The target is UPF0102 protein SAMN06295998_103262, from Rhodobacterales.

Target sequence: MTGEVSYLAGEAAEKSVARDYERRGYRVARARWRGAGGEIDLILERDGMVVFVEVKKSRSFTRAAMRISAAQQQRIFDAAETYLGSCPNGAMTDCRVDVALVDAFGRIEVIENAFGR

Starting minibinder sequence: SSRKNLAVRFLRKALRKKGKEKKEAAKDAHEYLIFLVQQGEPGLLEYLQENLSKKQVISYIKGAMEEAKKSLKGKEREEALKKLEKMLKEVERS

Predicted starting complex, target first:
Amino acid sequence: MTGEVSYLAGEAAEKSVARDYERRGYRVARARWRGAGGEIDLILERDGMVVFVEVKKSRSFTRAAMRISAAQQQRIFDAAETYLGSCPNGAMTDCRVDVALVDAFGRIEVIENAFGR
Amino acid sequence: SSRKNLAVRFLRKALRKKGKEKKEAAKDAHEYLIFLVQQGEPGLLEYLQENLSKKQVISYIKGAMEEAKKSLKGKEREEALKKLEKMLKEVERS
Repeated sequence: MTGEVSYLAGEAAEKSVARDYERRGYRVARARWRGAGGEIDLILERDGMVVFVEVKKSRSFTRAAMRISAAQQQRIFDAAETYLGSCPNGAMTDCRVDVALVDAFGRIEVIENAFGR
Repeated sequence: SSRKNLAVRFLRKALRKKGKEKKEAAKDAHEYLIFLVQQGEPGLLEYLQENLSKKQVISYIKGAMEEAKKSLKGKEREEALKKLEKMLKEVERS
């Protein structure tokens, strides 16, 4: 029951974040895409730029941010590298990794380039 | 580095806001700083000092101490406050 509720809430948050990026001109290339290092919640594209997005939902932006970990960061980087390998420009592809925080009211706070890249 | 960077980003967001939005953003920043302190984030104080003014670091720590008094209880509160107080004393000496 708890796992099912968490899964459904996560999917709704991911869709809300995807729509937010689409309003900004991005196209959803993949959702819940599994690479070598793990799963990436969203992969967006706009004008040759690839944006990898990790979505974190909780009661507040701060509590959502608390769920970001070094292990998760590494998994996202590994999976992103796999995806970039399939792109025409490979590792030279213009890209960044964002974290999208979603609170209990469905408000979205995007932390662009969240891991300092 | 990503956690320490987020702590700075939360504070800077609060500094850009006014009124009710500033209070909400400040609470977020204070809660996140408490979290990092509780986790024993390595190099936290050094990173704050490299990216914020001394006055901003002192204010951030003091605000987090006030938030910890409100939101934490018992041993958890005592431990968080002790760590924040140590950080504050170190900044004030530097």

Every effect on binding described here, like every structure, is predicted by computation and has not been measured.

What happens with R to V at position 3, in the binder's first helix, where the arginine only grazes the target's I68 and S69? The change is predicted to be neutral, so the starting design stays. Valine just brushes I68, and the binder's E31 no longer rests against target T62. Position 3 probably lies too near the edge of the interface for this swap to matter.

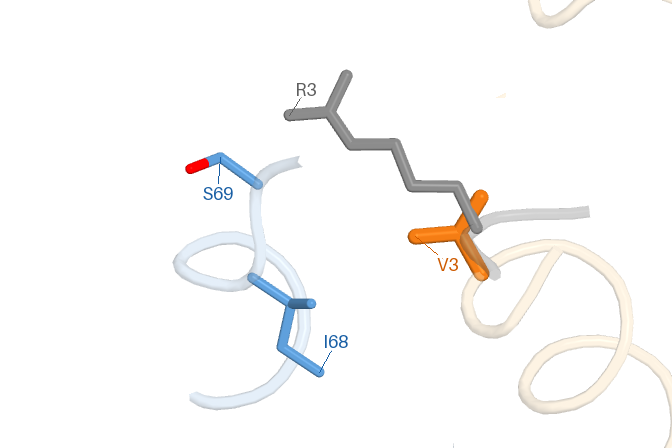
R to V at position 3 near target I68 and S69, with the old side chain in gray, the new one in orange and the target's residues in blue. Each close-up shows one of several predicted models, with close polar atoms joined by dashes; the discussion ignores those that don't recur across predictions.

In the second helix, the binder's F35 lies against target M66, so what does F to K at position 35 do? It is predicted to be very harmful and is dropped. The design has no reliable modelled placement on the target. A likely reason is that a flexible, charged lysine makes a poor substitute for an aromatic ring beside nonpolar methionine.

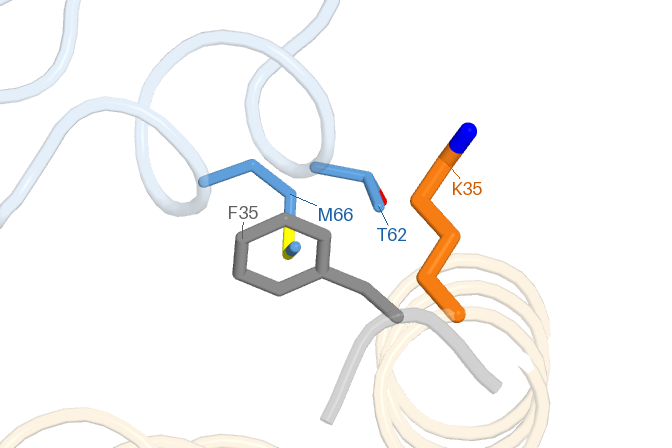
F to K at position 35, with target T62 and M66.

How does the design fare with L to F at position 6, where the first helix's leucine touches target I111? It comes out ahead in the prediction and becomes the best design so far. Phenylalanine keeps I111 and also reaches the target's I68 and A114, although binder E31 loses its packing against T62. The larger ring seems to fill a hydrophobic space that leucine only partly occupies.

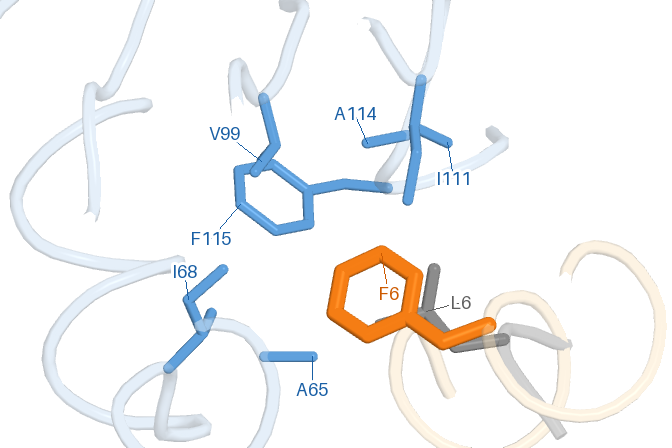
L to F at position 6, among target I68, I111 and A114.

With F6 in place, the binder's S2 hydrogen-bonds to target Q73 and touches F115. What comes of S to Q at position 2, at the start of the first helix? This is predicted to impair binding, and serine stays. Glutamine still meets F115 but makes no bond to Q73, perhaps because its longer chain carries the polar group out of position.

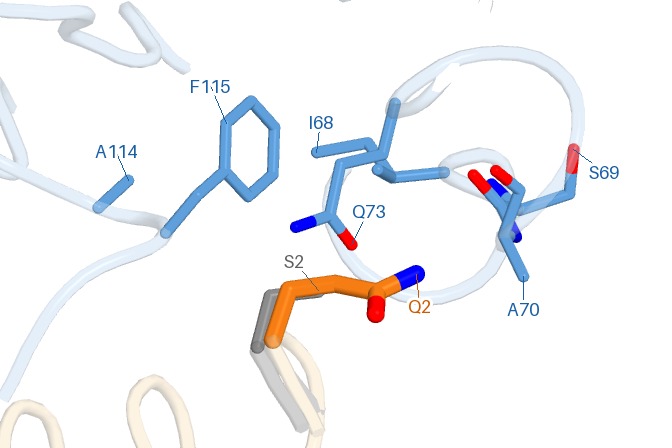
S to Q at position 2, near target Q73 and F115.

What about F to K at position 6, where the ring sits among the target's I68, I111 and A114? The design falls far behind in the prediction, so F6 is kept. No trustworthy model of the complex emerges. Burying a charge among these nonpolar residues would presumably cost lysine its surrounding water and offer little in return.

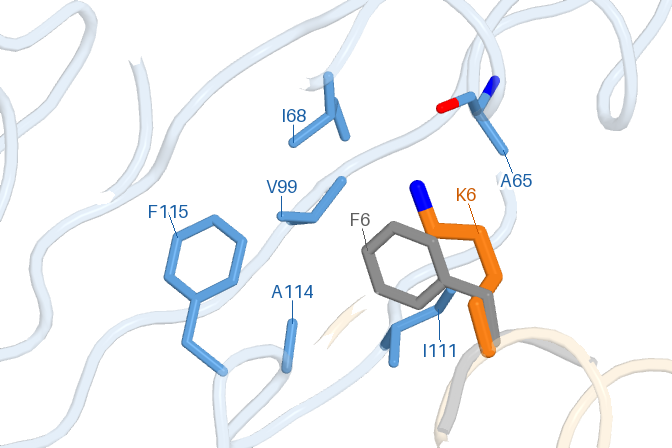
F to K at position 6, laid onto the earlier design's pose beside target I68, I111 and A114.

The binder's Y32, in the second helix, rests on target T62, A65 and M66. What is the effect of Y to V at position 32? It is predicted to be strongly deleterious and is set aside. How this design would sit on the target is uncertain, but valine is probably too short to cover the surface that the ring spans.

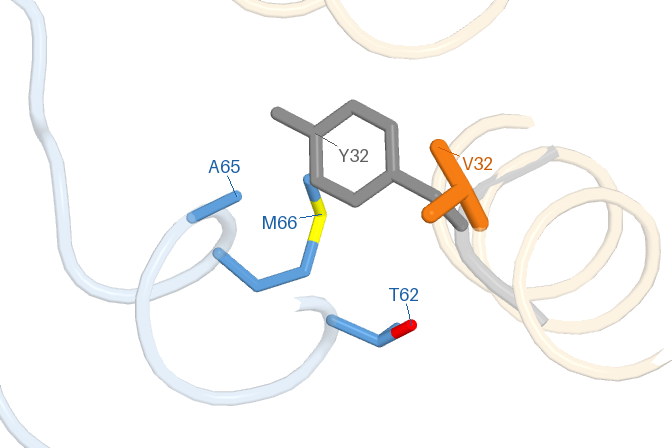
Y to V at position 32, with target T62, A65 and M66.

How does S to L at position 2 compare, given serine's contacts with target Q73 and F115? Leucine is predicted to be harmful, so serine again remains. The new side chain touches target I68 and F115, while binder F6 gains A65 and V99 and loses A114. Leucine's side chain cannot form a hydrogen bond, and the added nonpolar contact apparently does not make up for the one lost with Q73.

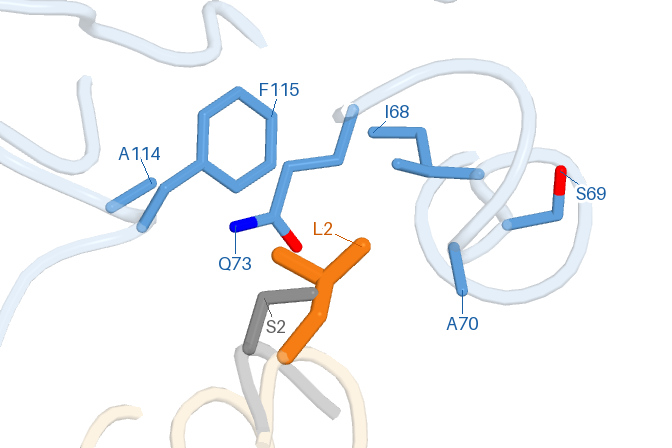
S to L at position 2, beside target I68, Q73 and F115.

Further along the first helix, the binder's R9 leans on target I111 and hydrogen-bonds to the backbone of E112. What follows from R to H at position 9? The change is predicted to improve binding and joins F6 in the best design so far. Histidine keeps I111 and bonds to target E109 instead. Contacts around target T62 shift too: binder F10 and D28 pack against it and E31 bonds to it, while D28 loses its backbone hydrogen bond. The compact ring may suit this strand better than a long arginine, though the benefit could also come from the resettling around T62.

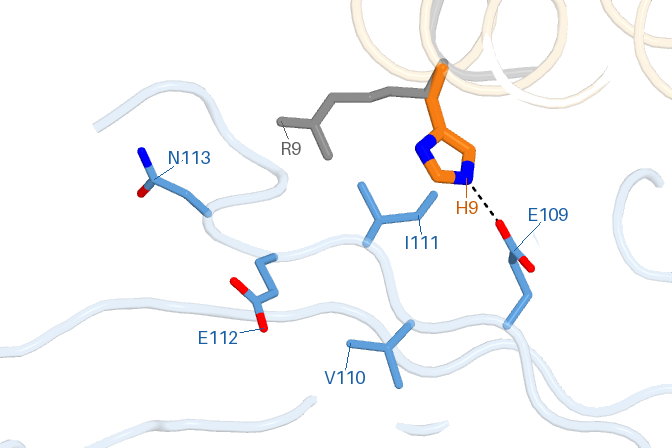
R to H at position 9, along target E109, I111 and E112.

Where does F to V at position 35 lead, replacing the ring against target M66 with a small nonpolar group? It is predicted to impair binding greatly, and F35 stays. Valine still touches M66, but the hydrogen bonds from binder S2 to target Q73 and from binder E31 to target T62 disappear. Taken with the lysine result, this suggests that the position needs bulk as well as nonpolar character. Valine's branching close to the backbone also tends to suit helices poorly.

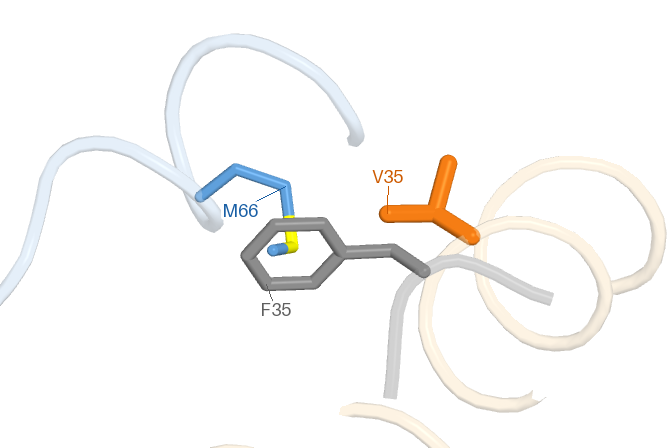
F to V at position 35, next to target M66.

What does Y to F at position 32 do, where tyrosine now lies against target A65 and M66? The swap is predicted to be harmless but brings no gain, so Y32 is retained. Phenylalanine touches the same residues. Since the two differ only by a hydroxyl, the ring appears to be the part that counts.

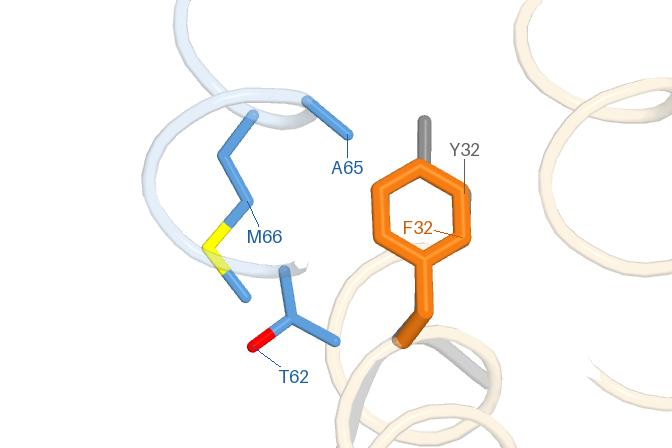
Y to F at position 32, beside target T62, A65 and M66.

A turn earlier in the second helix, the binder's D28 touches target T62. How does D to Y at position 28 turn out? It comes out behind in the prediction and is not kept. Tyrosine spreads over target S60, F61 and T62 and makes a backbone hydrogen bond to T62, while binder E31 loses its bond to that residue. The contacts do not clearly explain the result, a reminder that touching more of the target need not help.

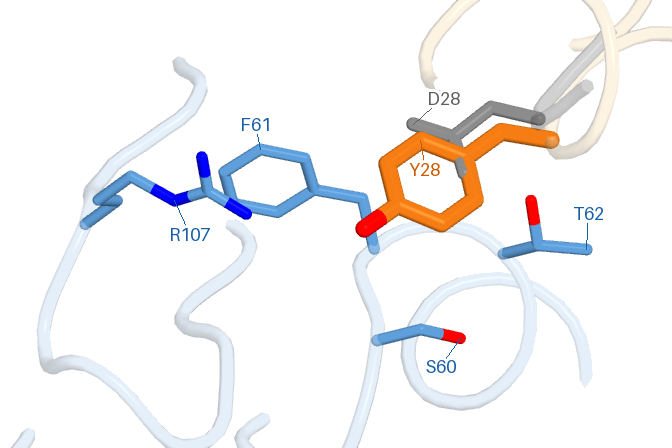
D to Y at position 28, near target S60, F61 and T62.

And what of D to P at position 28, replacing the same aspartate beside target T62? Proline is predicted to be deleterious, leaving D28 in place. It makes a backbone hydrogen bond to T62, but binder E31 loses its bond there and binder E24 loses its salt bridge to target R107. The rigid proline may disturb this stretch of helix. With tyrosine also behind, a small polar residue may simply fit best.

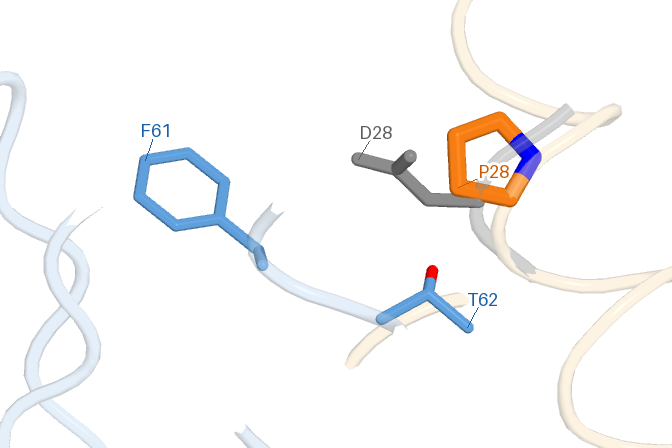
D to P at position 28, with target F61 and T62.

What happens when F to Y at position 6 adds a hydroxyl to the ring touching target I68, I111 and A114? The prediction puts this design behind, and phenylalanine stays. Tyrosine keeps those contacts and adds a hydrogen bond to the backbone of A114. That bond may not repay the cost of taking a hydroxyl out of water, which agrees with lysine's poor showing in the same nonpolar site.

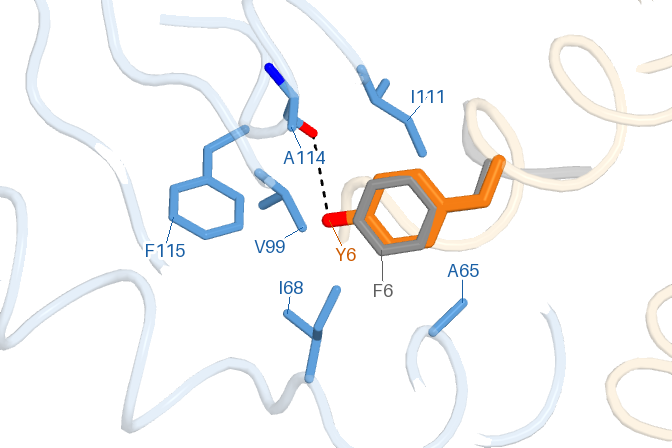
F to Y at position 6, among target I68, I111 and A114.

How does S to Y at position 2 fare, in place of the serine that bonds to target Q73 and touches F115? It is predicted to be beneficial, and Y2 is carried forward with F6 and H9. Tyrosine gives up Q73 but lies along target I68, S69, A70 and F115 and hydrogen-bonds to the backbone of I68 and A70. Its advantage probably comes from pairing broad packing with well-placed hydrogen bonds, which neither glutamine nor leucine achieves.

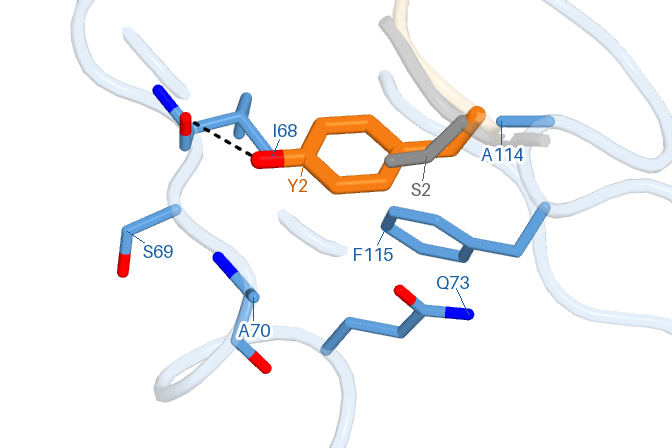
S to Y at position 2, with target I68, S69, A70, Q73 and F115.

What is the result of Y to Q at position 32, where the ring covers target T62, A65 and M66? This is predicted to be highly harmful, so Y32 remains. Glutamine bonds to the backbone of T62 but loses the ring's packing, and binder F10 parts from target A65. New hydrogen bonds to the target's backbone, from binder Y2 to S69 and from binder R3 to A65 and M66, do not appear to compensate. Together with valine and phenylalanine, this points to a need for an aromatic ring.

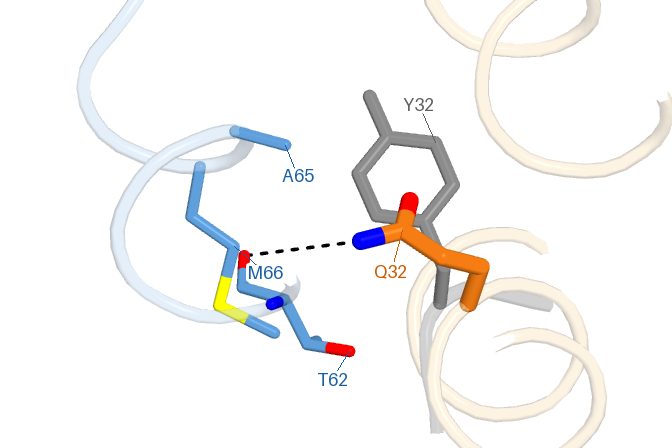
Y to Q at position 32, near target T62, A65 and M66.

The binder's Y2 lies along target I68, S69, A70 and F115 and bonds to the backbone there, so what does Y to L at position 2 bring? It comes out behind in the prediction, and tyrosine is kept. Leucine touches only I68 and F115, with no hydrogen bonds. Elsewhere, binder F6 trades target A114 for V99, and binder H9 packs against target E109. As before, nonpolar contact alone seems not to be enough at this position.

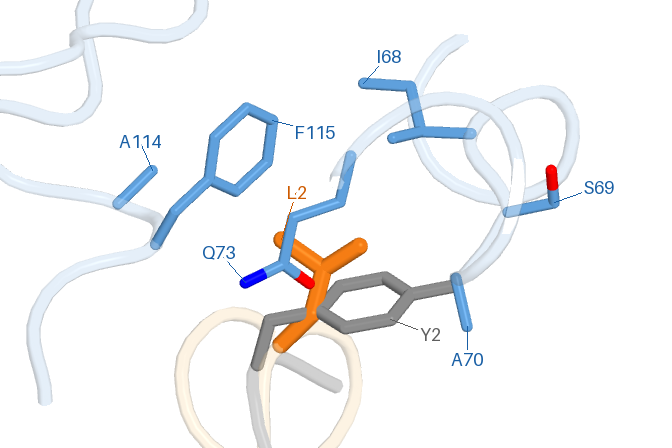
Y to L at position 2, beside target I68, S69, A70 and F115.

Now that Y2 is present, how does F to V at position 35 play out against the ring's partner, target M66? It is again predicted to impair binding, though less severely than before, and F35 is retained. Valine still touches M66, so the contacts alone do not account for the loss. The smaller side chain probably covers the methionine less fully.

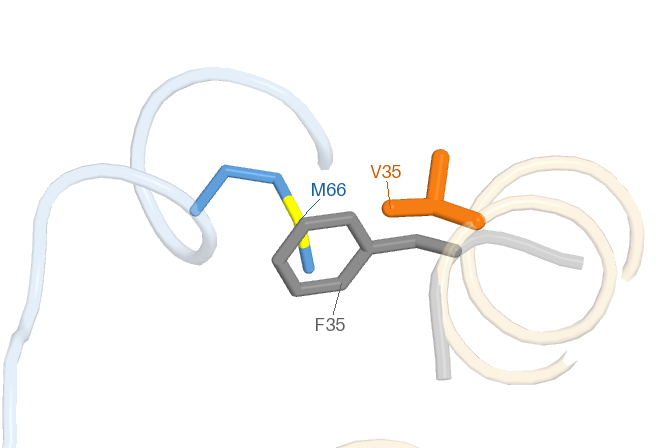
F to V at position 35, with target M66.

The best design overall combines S to Y at position 2, L to F at position 6 and R to H at position 9. It comes out far ahead of the start in the prediction, and its interface is modelled with confidence.

Final sequence: SYRKNFAVHFLRKALRKKGKEKKEAAKDAHEYLIFLVQQGEPGLLEYLQENLSKKQVISYIKGAMEEAKKSLKGKEREEALKKLEKMLKEVERS

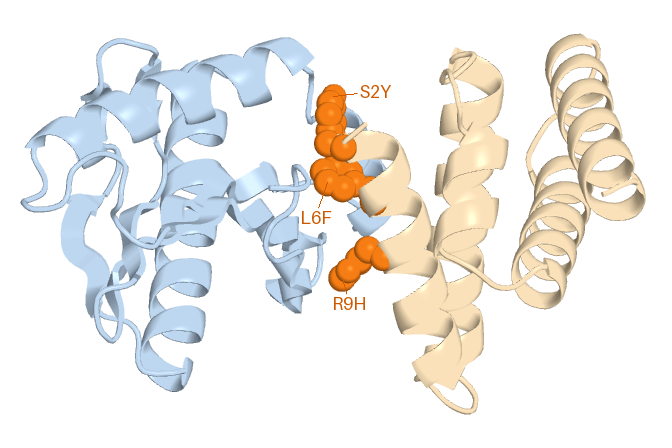
The whole final complex, with the target in pale blue, the binder in pale orange and the side chains that differ from the start as orange spheres.

Against this target, the predictions favor aromatic side chains on both contacting helices. On the binder's first helix, they favor tyrosine at position 2, to pack along target I68 to A70 and bond to the backbone, and phenylalanine at position 6, to fill the nonpolar site formed by A65, I68, I111 and A114. At position 9 they prefer histidine, beside target E109 and I111, to arginine. On the second helix, they favor either tyrosine or phenylalanine at position 32 over target A65 and M66, phenylalanine at position 35 against M66, and aspartate at position 28 beside T62.

Other binder residues support the modelled interface but are not varied here: N5 bonds to the backbone of target A114, F10 sits against F61, A65 and L101, and K13 and E24 form salt bridges with E109 and R107, respectively. The predictions weigh most heavily against lysine at position 6 or 35, valine at position 32 or 35, and glutamine at position 32. They also disfavor tyrosine at position 6, leucine or glutamine at position 2, and tyrosine or proline at position 28.